A helical minibinder for a Lactobacillaceae bacteriocin immunity protein

The target, a bacteriocin immunity protein from Lactobacillaceae, is represented by this sequence: MENQELFDLIDTAYNEDLSEQPKEYKDSLLKAAQKLLAGGKEVEVCADIYQSCHDNYIVPMGLPRNNRALYQYIKDKLHNPSEKEMRDLNLGYGLISTNITFGSIN

The starting design is a minibinder of 68 residues: SPSLKEQMQMTRNAMKETFALIRAAKAAGDKEEVERLQKKRPELFILGAMLEKMIEAEEAAQGQNQNQ

Computed backbone of the complex, before any changes:
Amino acid sequence: MENQELFDLIDTAYNEDLSEQPKEYKDSLLKAAQKLLAGGKEVEVCADIYQSCHDNYIVPMGLPRNNRALYQYIKDKLHNPSEKEMRDLNLGYGLISTNITFGSIN
Amino acid sequence: SPSLKEQMQMTRNAMKETFALIRAAKAAGDKEEVERLQKKRPELFILGAMLEKMIEAEEAAQGQNQNQ
């Protein structure tokens, strides 16, 4: 299965104890898994989760272990996208116009 | 019929069994069985998430009571 590494990370993050995190953040992990399973592009799913972290004021260092692993994977993916993935992000999120939201690709 | 919590436990057990079966199929080199079993993992994940939400709603209704 393509994207199995991301699915595994979302699965373990979602089933970690998130009682100290916003419920909307946990819900966003479920929505991300559903999008990925429906054939959504990995980079777009990563961007969705990253945006959810921003929208819910997530402090990455305060996340439980499996959620920190997911966050690091997402951050690395968004910092080093392929040319195709970059194009997909620009069409979906307007990444060029909102560079600050996803952090520096450089 | 089993309670929501019993269904949740059954789902967690199925997840563990599916993971064990995938490991065995990989060790046997049975790629078709690995692919079949890997398709079950998403179904179990979604079912577990749905059961969790239903359990939360049931507990909230019990704690709210009642006005409705």

The site on the target is largely helical. Phe7, Tyr14, Leu30, Ala33 and Leu37 form a nonpolar patch, accompanied by polar Gln4 and Asn15, acidic Asp8, Asp11 and Asp27, and basic Lys23 and Lys26. The binder's second helix covers the patch with Pro42, Phe45, Ile46 and Ala49, and meets the polar groups with Gln38, Arg41, Glu52, Lys53 and Glu56.

All structures and binding changes described here are computational predictions, not experimental observations. Each mutant is made from the running best, initially the starting design, and compared with it.

Lys53Phe puts an aromatic ring in place of a binder lysine that forms a salt bridge with target Asp27. For this mutant, predicted affinity falls relative to the running best. No reliable bound structure emerges, so the ring's contacts are unknown, but leaving Asp27 without its positive partner is a likely cost.

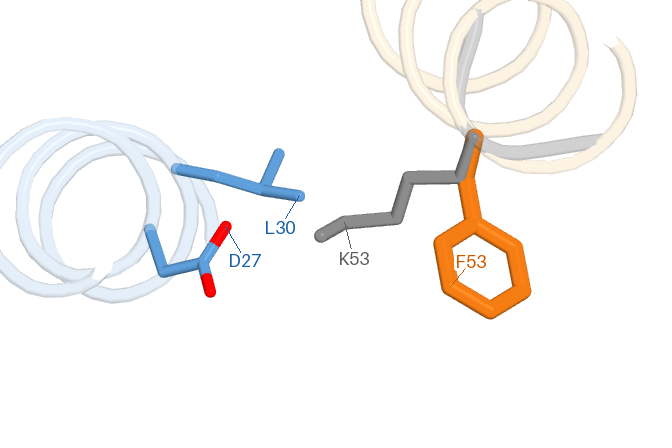
Lys53Phe is overlaid on the earlier design's pose, with the old side chain in gray, the new one in orange, and target Asp27 and Leu30 in blue. In every panel, a dashed line is a polar contact in that particular model; the discussion ignores those that don't recur across predictions.

Arg36Met changes a residue of the binder's second helix that has no lasting contact with the target. In terms of predicted binding, the mutation leaves the binder on par with the running best. Methionine does not engage the target either, which probably explains the indifference, and Arg36 stays.

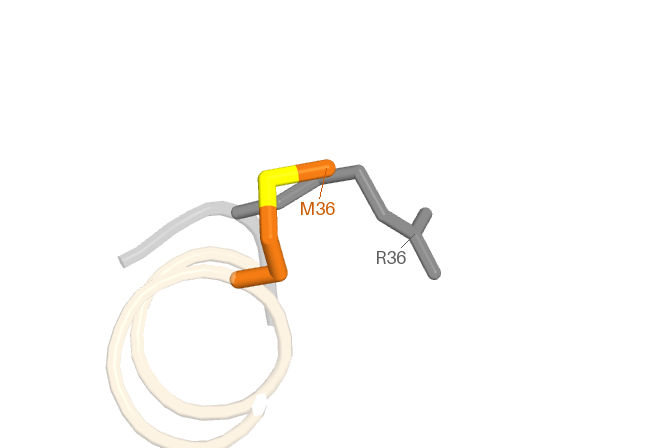
Arg36Met is shown with no target residue near enough to be drawn.

Lys53Tyr exchanges the lysine paired with target Asp27 for a ring bearing a hydroxyl. Computed binding by this mutant trails that of the running best. Its placement on the target is uncertain, but a neutral hydrogen-bond donor seems a poor substitute for a full positive charge.

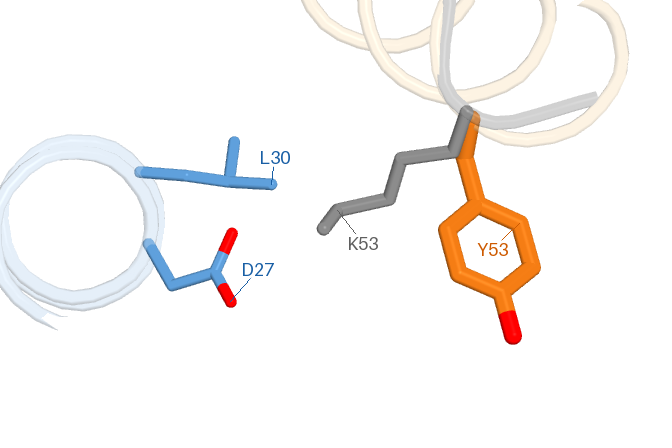
Lys53Tyr is overlaid on the earlier design's pose, near target Asp27 and Leu30.

Ile46Leu shifts the branch point of a binder side chain that rests against target Leu37. Predicted affinity rises, and the mutant becomes the running best. Leucine rests against the same residue, so the contacts do not explain the gain. Its greater preference for helices may contribute, since isoleucine branches right beside the backbone and crowds it.

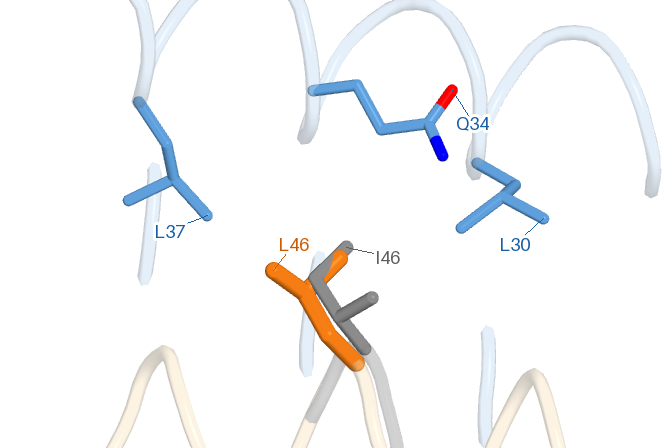
Ile46Leu is shown with target Leu30, Gln34 and Leu37.

Glu56Arg reverses the charge of a binder residue that, in the running best, only grazes target Lys23. The mutation is expected to make the binder far inferior, and it is discarded. The complex cannot be modelled with confidence. Repulsion between arginine and the target's nearby lysines is a plausible cause, since charges act on one another even without close contact.

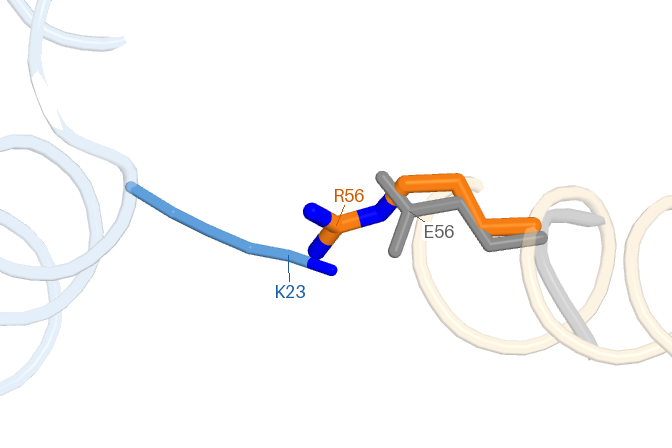
Glu56Arg is overlaid on the earlier design's pose, beside target Lys23.

Pro42Met substitutes a long, flexible chain for the compact binder ring that sits against target Phe7 and Leu37. Modelled binding lags far behind that of the running best. With no dependable structure for the mutant, the cause is open: methionine may be too large for the space, or proline may shape the helix in a way that suits the site.

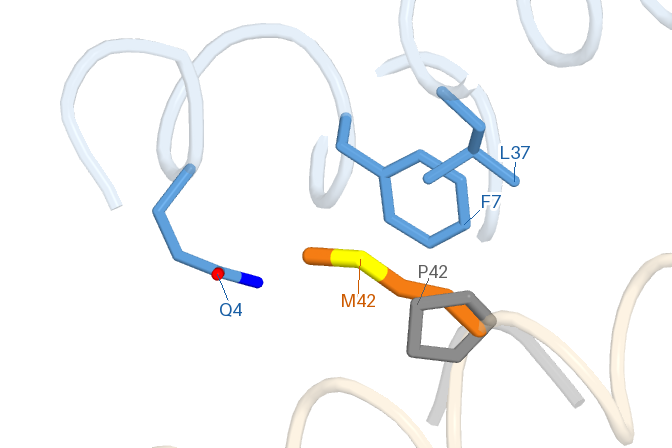
Pro42Met is shown with target Gln4, Phe7 and Leu37.

Phase-matched to the same face of the helix is Phe45, which lies among target Phe7, Asp11, Tyr14, Leu30 and Ala33, and Phe45Trp enlarges its ring. For this mutant, predicted affinity falls steeply. No convincing bound arrangement is found. The likely reading is that phenylalanine already fills the available room, so an indole cannot settle in without pushing the partners apart.

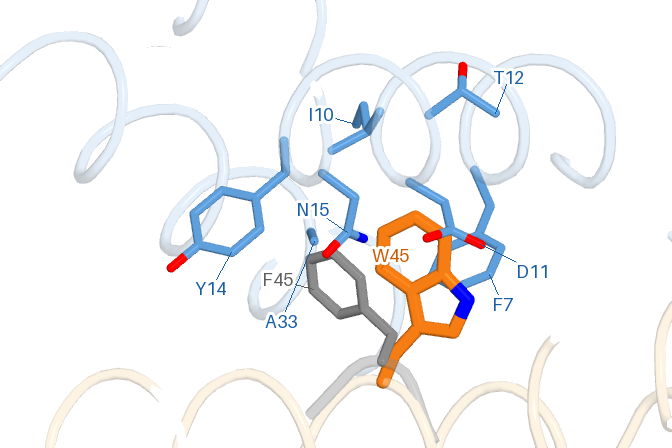
Phe45Trp is overlaid on the earlier design's pose, among target residues including Phe7, Asp11, Tyr14 and Ala33.

Arg41Lys keeps the charge but shortens a binder side chain that leans on target Phe7 and forms salt bridges with Asp8 and Asp11. In predicted binding, the result is far inferior to the running best, and Arg41 stays. The lysine's contacts cannot be assigned. In this design, arginine's broad guanidinium group may be needed to satisfy both aspartates at once.

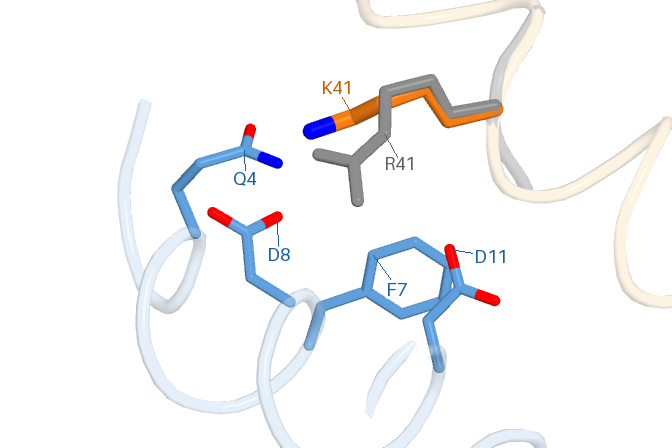
Arg41Lys is overlaid on the earlier design's pose, with target Gln4, Phe7, Asp8 and Asp11.

Arg41Met offers a long, neutral chain in place of the same arginine, next to target Phe7, Asp8 and Asp11. Computed binding trails that of the running best by a wide margin. Again the bound geometry is unresolved. Methionine could in principle cover Phe7, but it cannot pair with the carboxylates, which is probably the greater need.

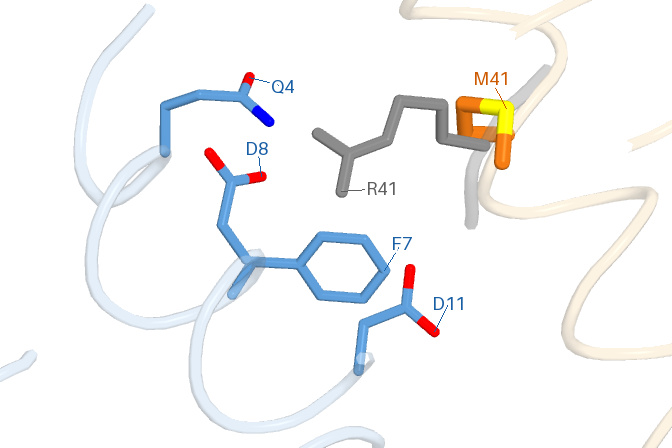
Arg41Met is overlaid on the earlier design's pose, with target Gln4, Phe7, Asp8 and Asp11.

Phe19Tyr adds a hydroxyl to a ring on the binder's first helix that just brushes target Asp11. Predicted affinity rises, and the mutation joins Leu46 in the running best. Tyr19 forms a hydrogen bond with Asp11, and binder Arg41 now also lies against target Asp8. The ring was apparently already well placed, so a small addition can turn a glancing contact into a specific one.

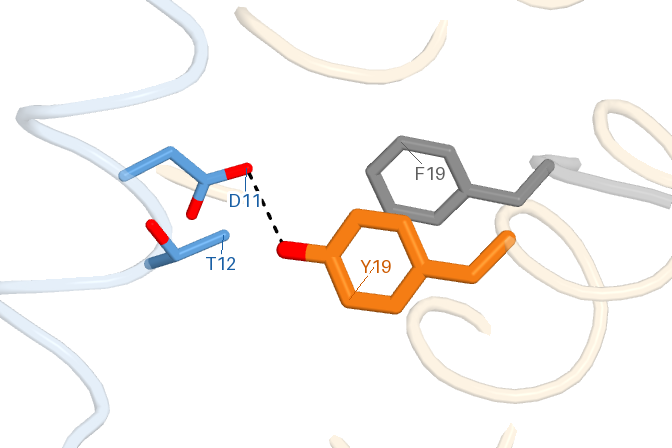
Phe19Tyr is shown with target Asp11 and Thr12.

Lys53Ile removes a binder charge that pairs with target Asp27 but also sits near the like charge of target Lys23. The mutation is predicted to leave the binder far inferior to the running best. Isoleucine makes only a faint contact with target Leu30. As with the aromatic replacements, losing the salt bridge seems to outweigh any relief from repulsion.

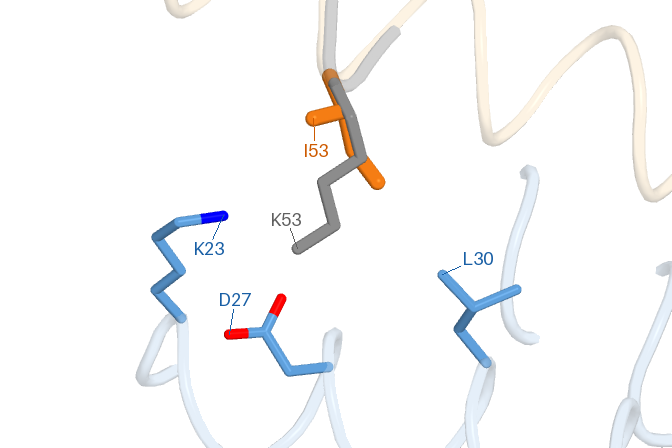
Lys53Ile is shown with target Lys23, Asp27 and Leu30.

Leu46Met puts an unbranched chain where the binder's leucine meets target Leu37. Modelled binding resembles that of the running best, and Leu46 is kept. Methionine reaches target Leu30 and Gln34 as well as Leu37. The wider contact brings no evident benefit, perhaps because ordering a flexible chain costs about as much as the added packing returns.

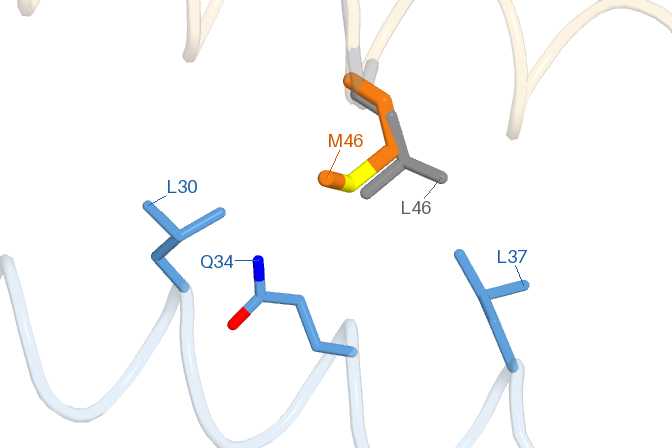
Leu46Met is shown with target Leu30, Gln34 and Leu37.

Phe45Asn introduces a small amide in place of the binder ring surrounded by target Phe7, Asp11, Tyr14, Leu30 and Ala33. Relative to the running best, predicted affinity drops sharply. The mutant has no well-defined position on the target. Asparagine would presumably leave much of the nonpolar patch uncovered, and its amide is costly to withdraw from water.

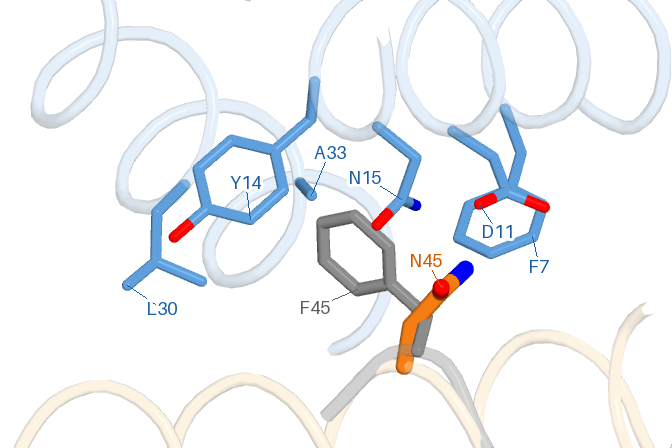
Phe45Asn is overlaid on the earlier design's pose, among target residues including Phe7, Tyr14, Leu30 and Ala33.

Phe45Leu replaces that same ring on the target's nonpolar patch with a smaller side chain that is still hydrophobic. In computed binding, this mutant is far inferior to the running best. Its contacts are uncertain, but hydrophobicity alone appears insufficient. Taken with tryptophan and asparagine, the result suggests that the site selects for the size and flat shape of a phenyl ring.

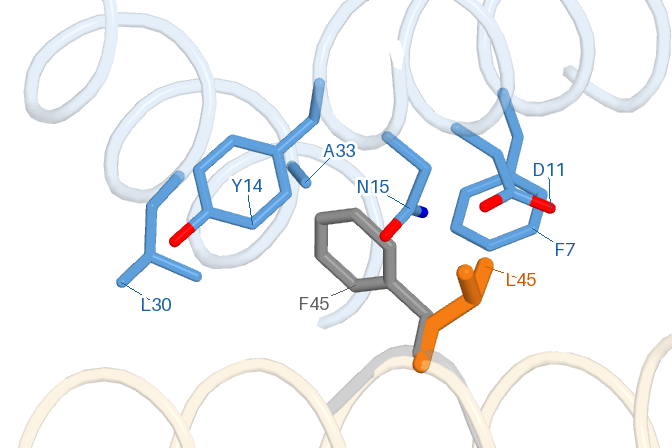
Phe45Leu is overlaid on the earlier design's pose, among target residues including Phe7, Tyr14, Leu30 and Ala33.

Arg41Lys is now made in the binder carrying Tyr19, where the arginine lies against target Asp8 and forms salt bridges with Asp8 and Asp11. Predicted binding surpasses that of the running best, and the mutation is carried forward. Lys41 keeps the bridge to Asp8, gives up the one to Asp11, touches target Phe7 and forms a hydrogen bond with target Gln4. Binder Tyr19 gains packing and a hydrogen bond with Asp8, while binder Gln38 loses its hydrogen bond to Gln4 and Pro42 its contact with Phe7.

The same mutation was strongly disfavored earlier, and the two backgrounds differ only at position 19. A reasonable inference is that once tyrosine attends to Asp11, position 41 no longer has to serve both aspartates.

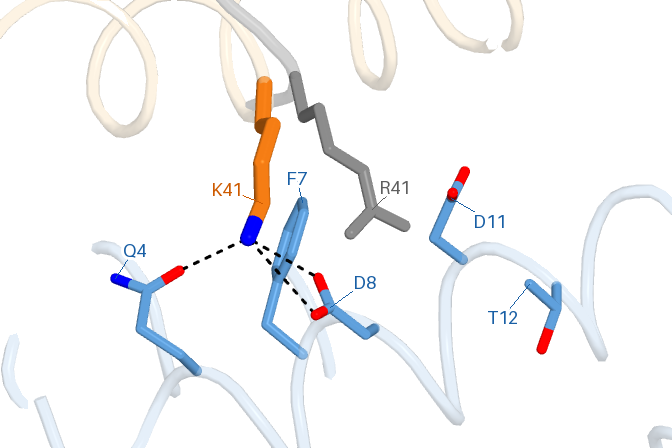
Arg41Lys is shown with target Gln4, Phe7, Asp8, Asp11 and Thr12.

Met8Lys places an amine on the binder's first helix, where methionine makes marginal contact with target Asn15. For this mutant, predicted affinity rises, and it becomes the running best. Lys8 forms a hydrogen bond with Asn15, and binder Arg12 now touches Asn15 and forms a salt bridge with target Asp11. Farther off, binder Glu52 settles against target Lys26 and loses its hydrogen bond to target Tyr14. A polar tip probably suits the amide of Asn15 better than a thioether does, though the accompanying shifts may also contribute.

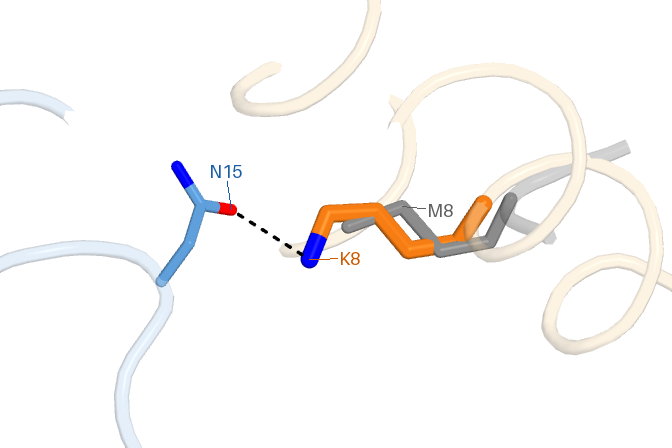
Met8Lys is shown with target Asn15.

Lys41Met takes the charge from the binder residue that touches target Phe7, donates a hydrogen bond to Gln4 and pairs with Asp8. The mutation is expected to make the binder far inferior to the running best, so Lys41 stays. Methionine only skims those residues, and target Lys26 loses both its packing with binder Glu52 and its salt bridge with binder Glu56. Since methionine and lysine are similar in size, the missing charged amine is the likely cause.

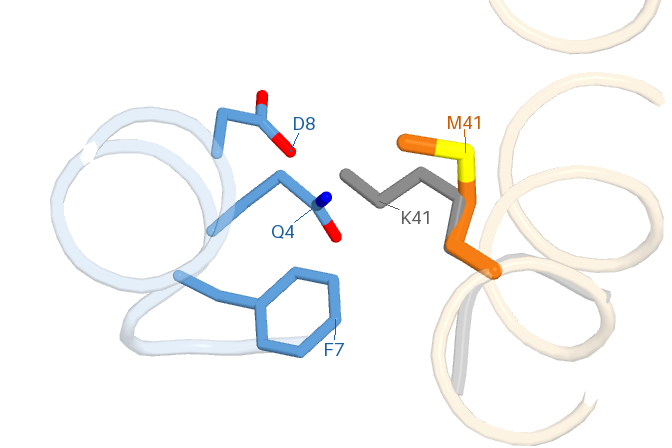
Lys41Met is shown with target Gln4, Phe7 and Asp8.

The best design overall carries Met8Lys, Phe19Tyr, Arg41Lys and Ile46Leu. It is predicted to bind far better than the starting design, and its interface is modelled with confidence.

Its sequence is: SPSLKEQKQMTRNAMKETYALIRAAKAAGDKEEVERLQKKKPELFLLGAMLEKMIEAEEAAQGQNQNQ

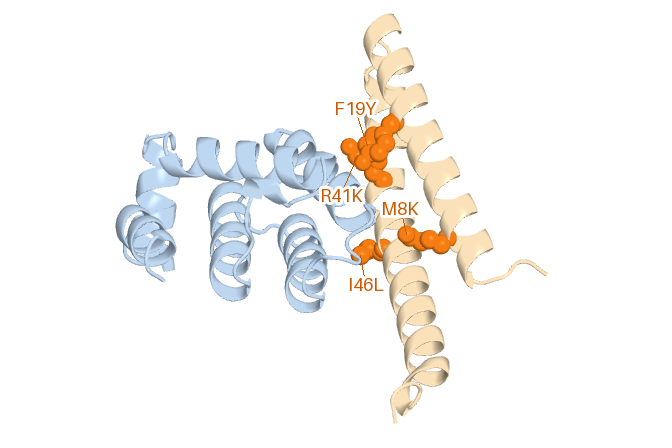
The whole final complex is shown with the target in pale blue, the binder in pale orange, and the side chains that differ from the start as orange spheres.

For this target, the predictions favor a closely fitted nonpolar center. Binder Phe45 lies among target Phe7, Tyr14, Leu30 and Ala33, with Pro42 and Leu46 against target Leu37. Position 46 accepts methionine about as well as leucine, and does less well with isoleucine. Larger, smaller or polar replacements for Phe45 are best avoided, as is methionine at 42.

Around that center, the predictions favor complementary charges and hydrogen bonds: binder Lys53 opposite target Asp27, Glu56 near target Lys23 and Lys26, and, from the first helix, Tyr19 reaching target Asp11 and Lys8 reaching target Asn15. Position 41 needs a positive charge beside target Asp8, with arginine preferred alongside Phe19 and lysine alongside Tyr19. Trading the charge at 41 or 53 for a hydrophobic or aromatic side chain, or reversing it at 56, is predicted to weaken binding.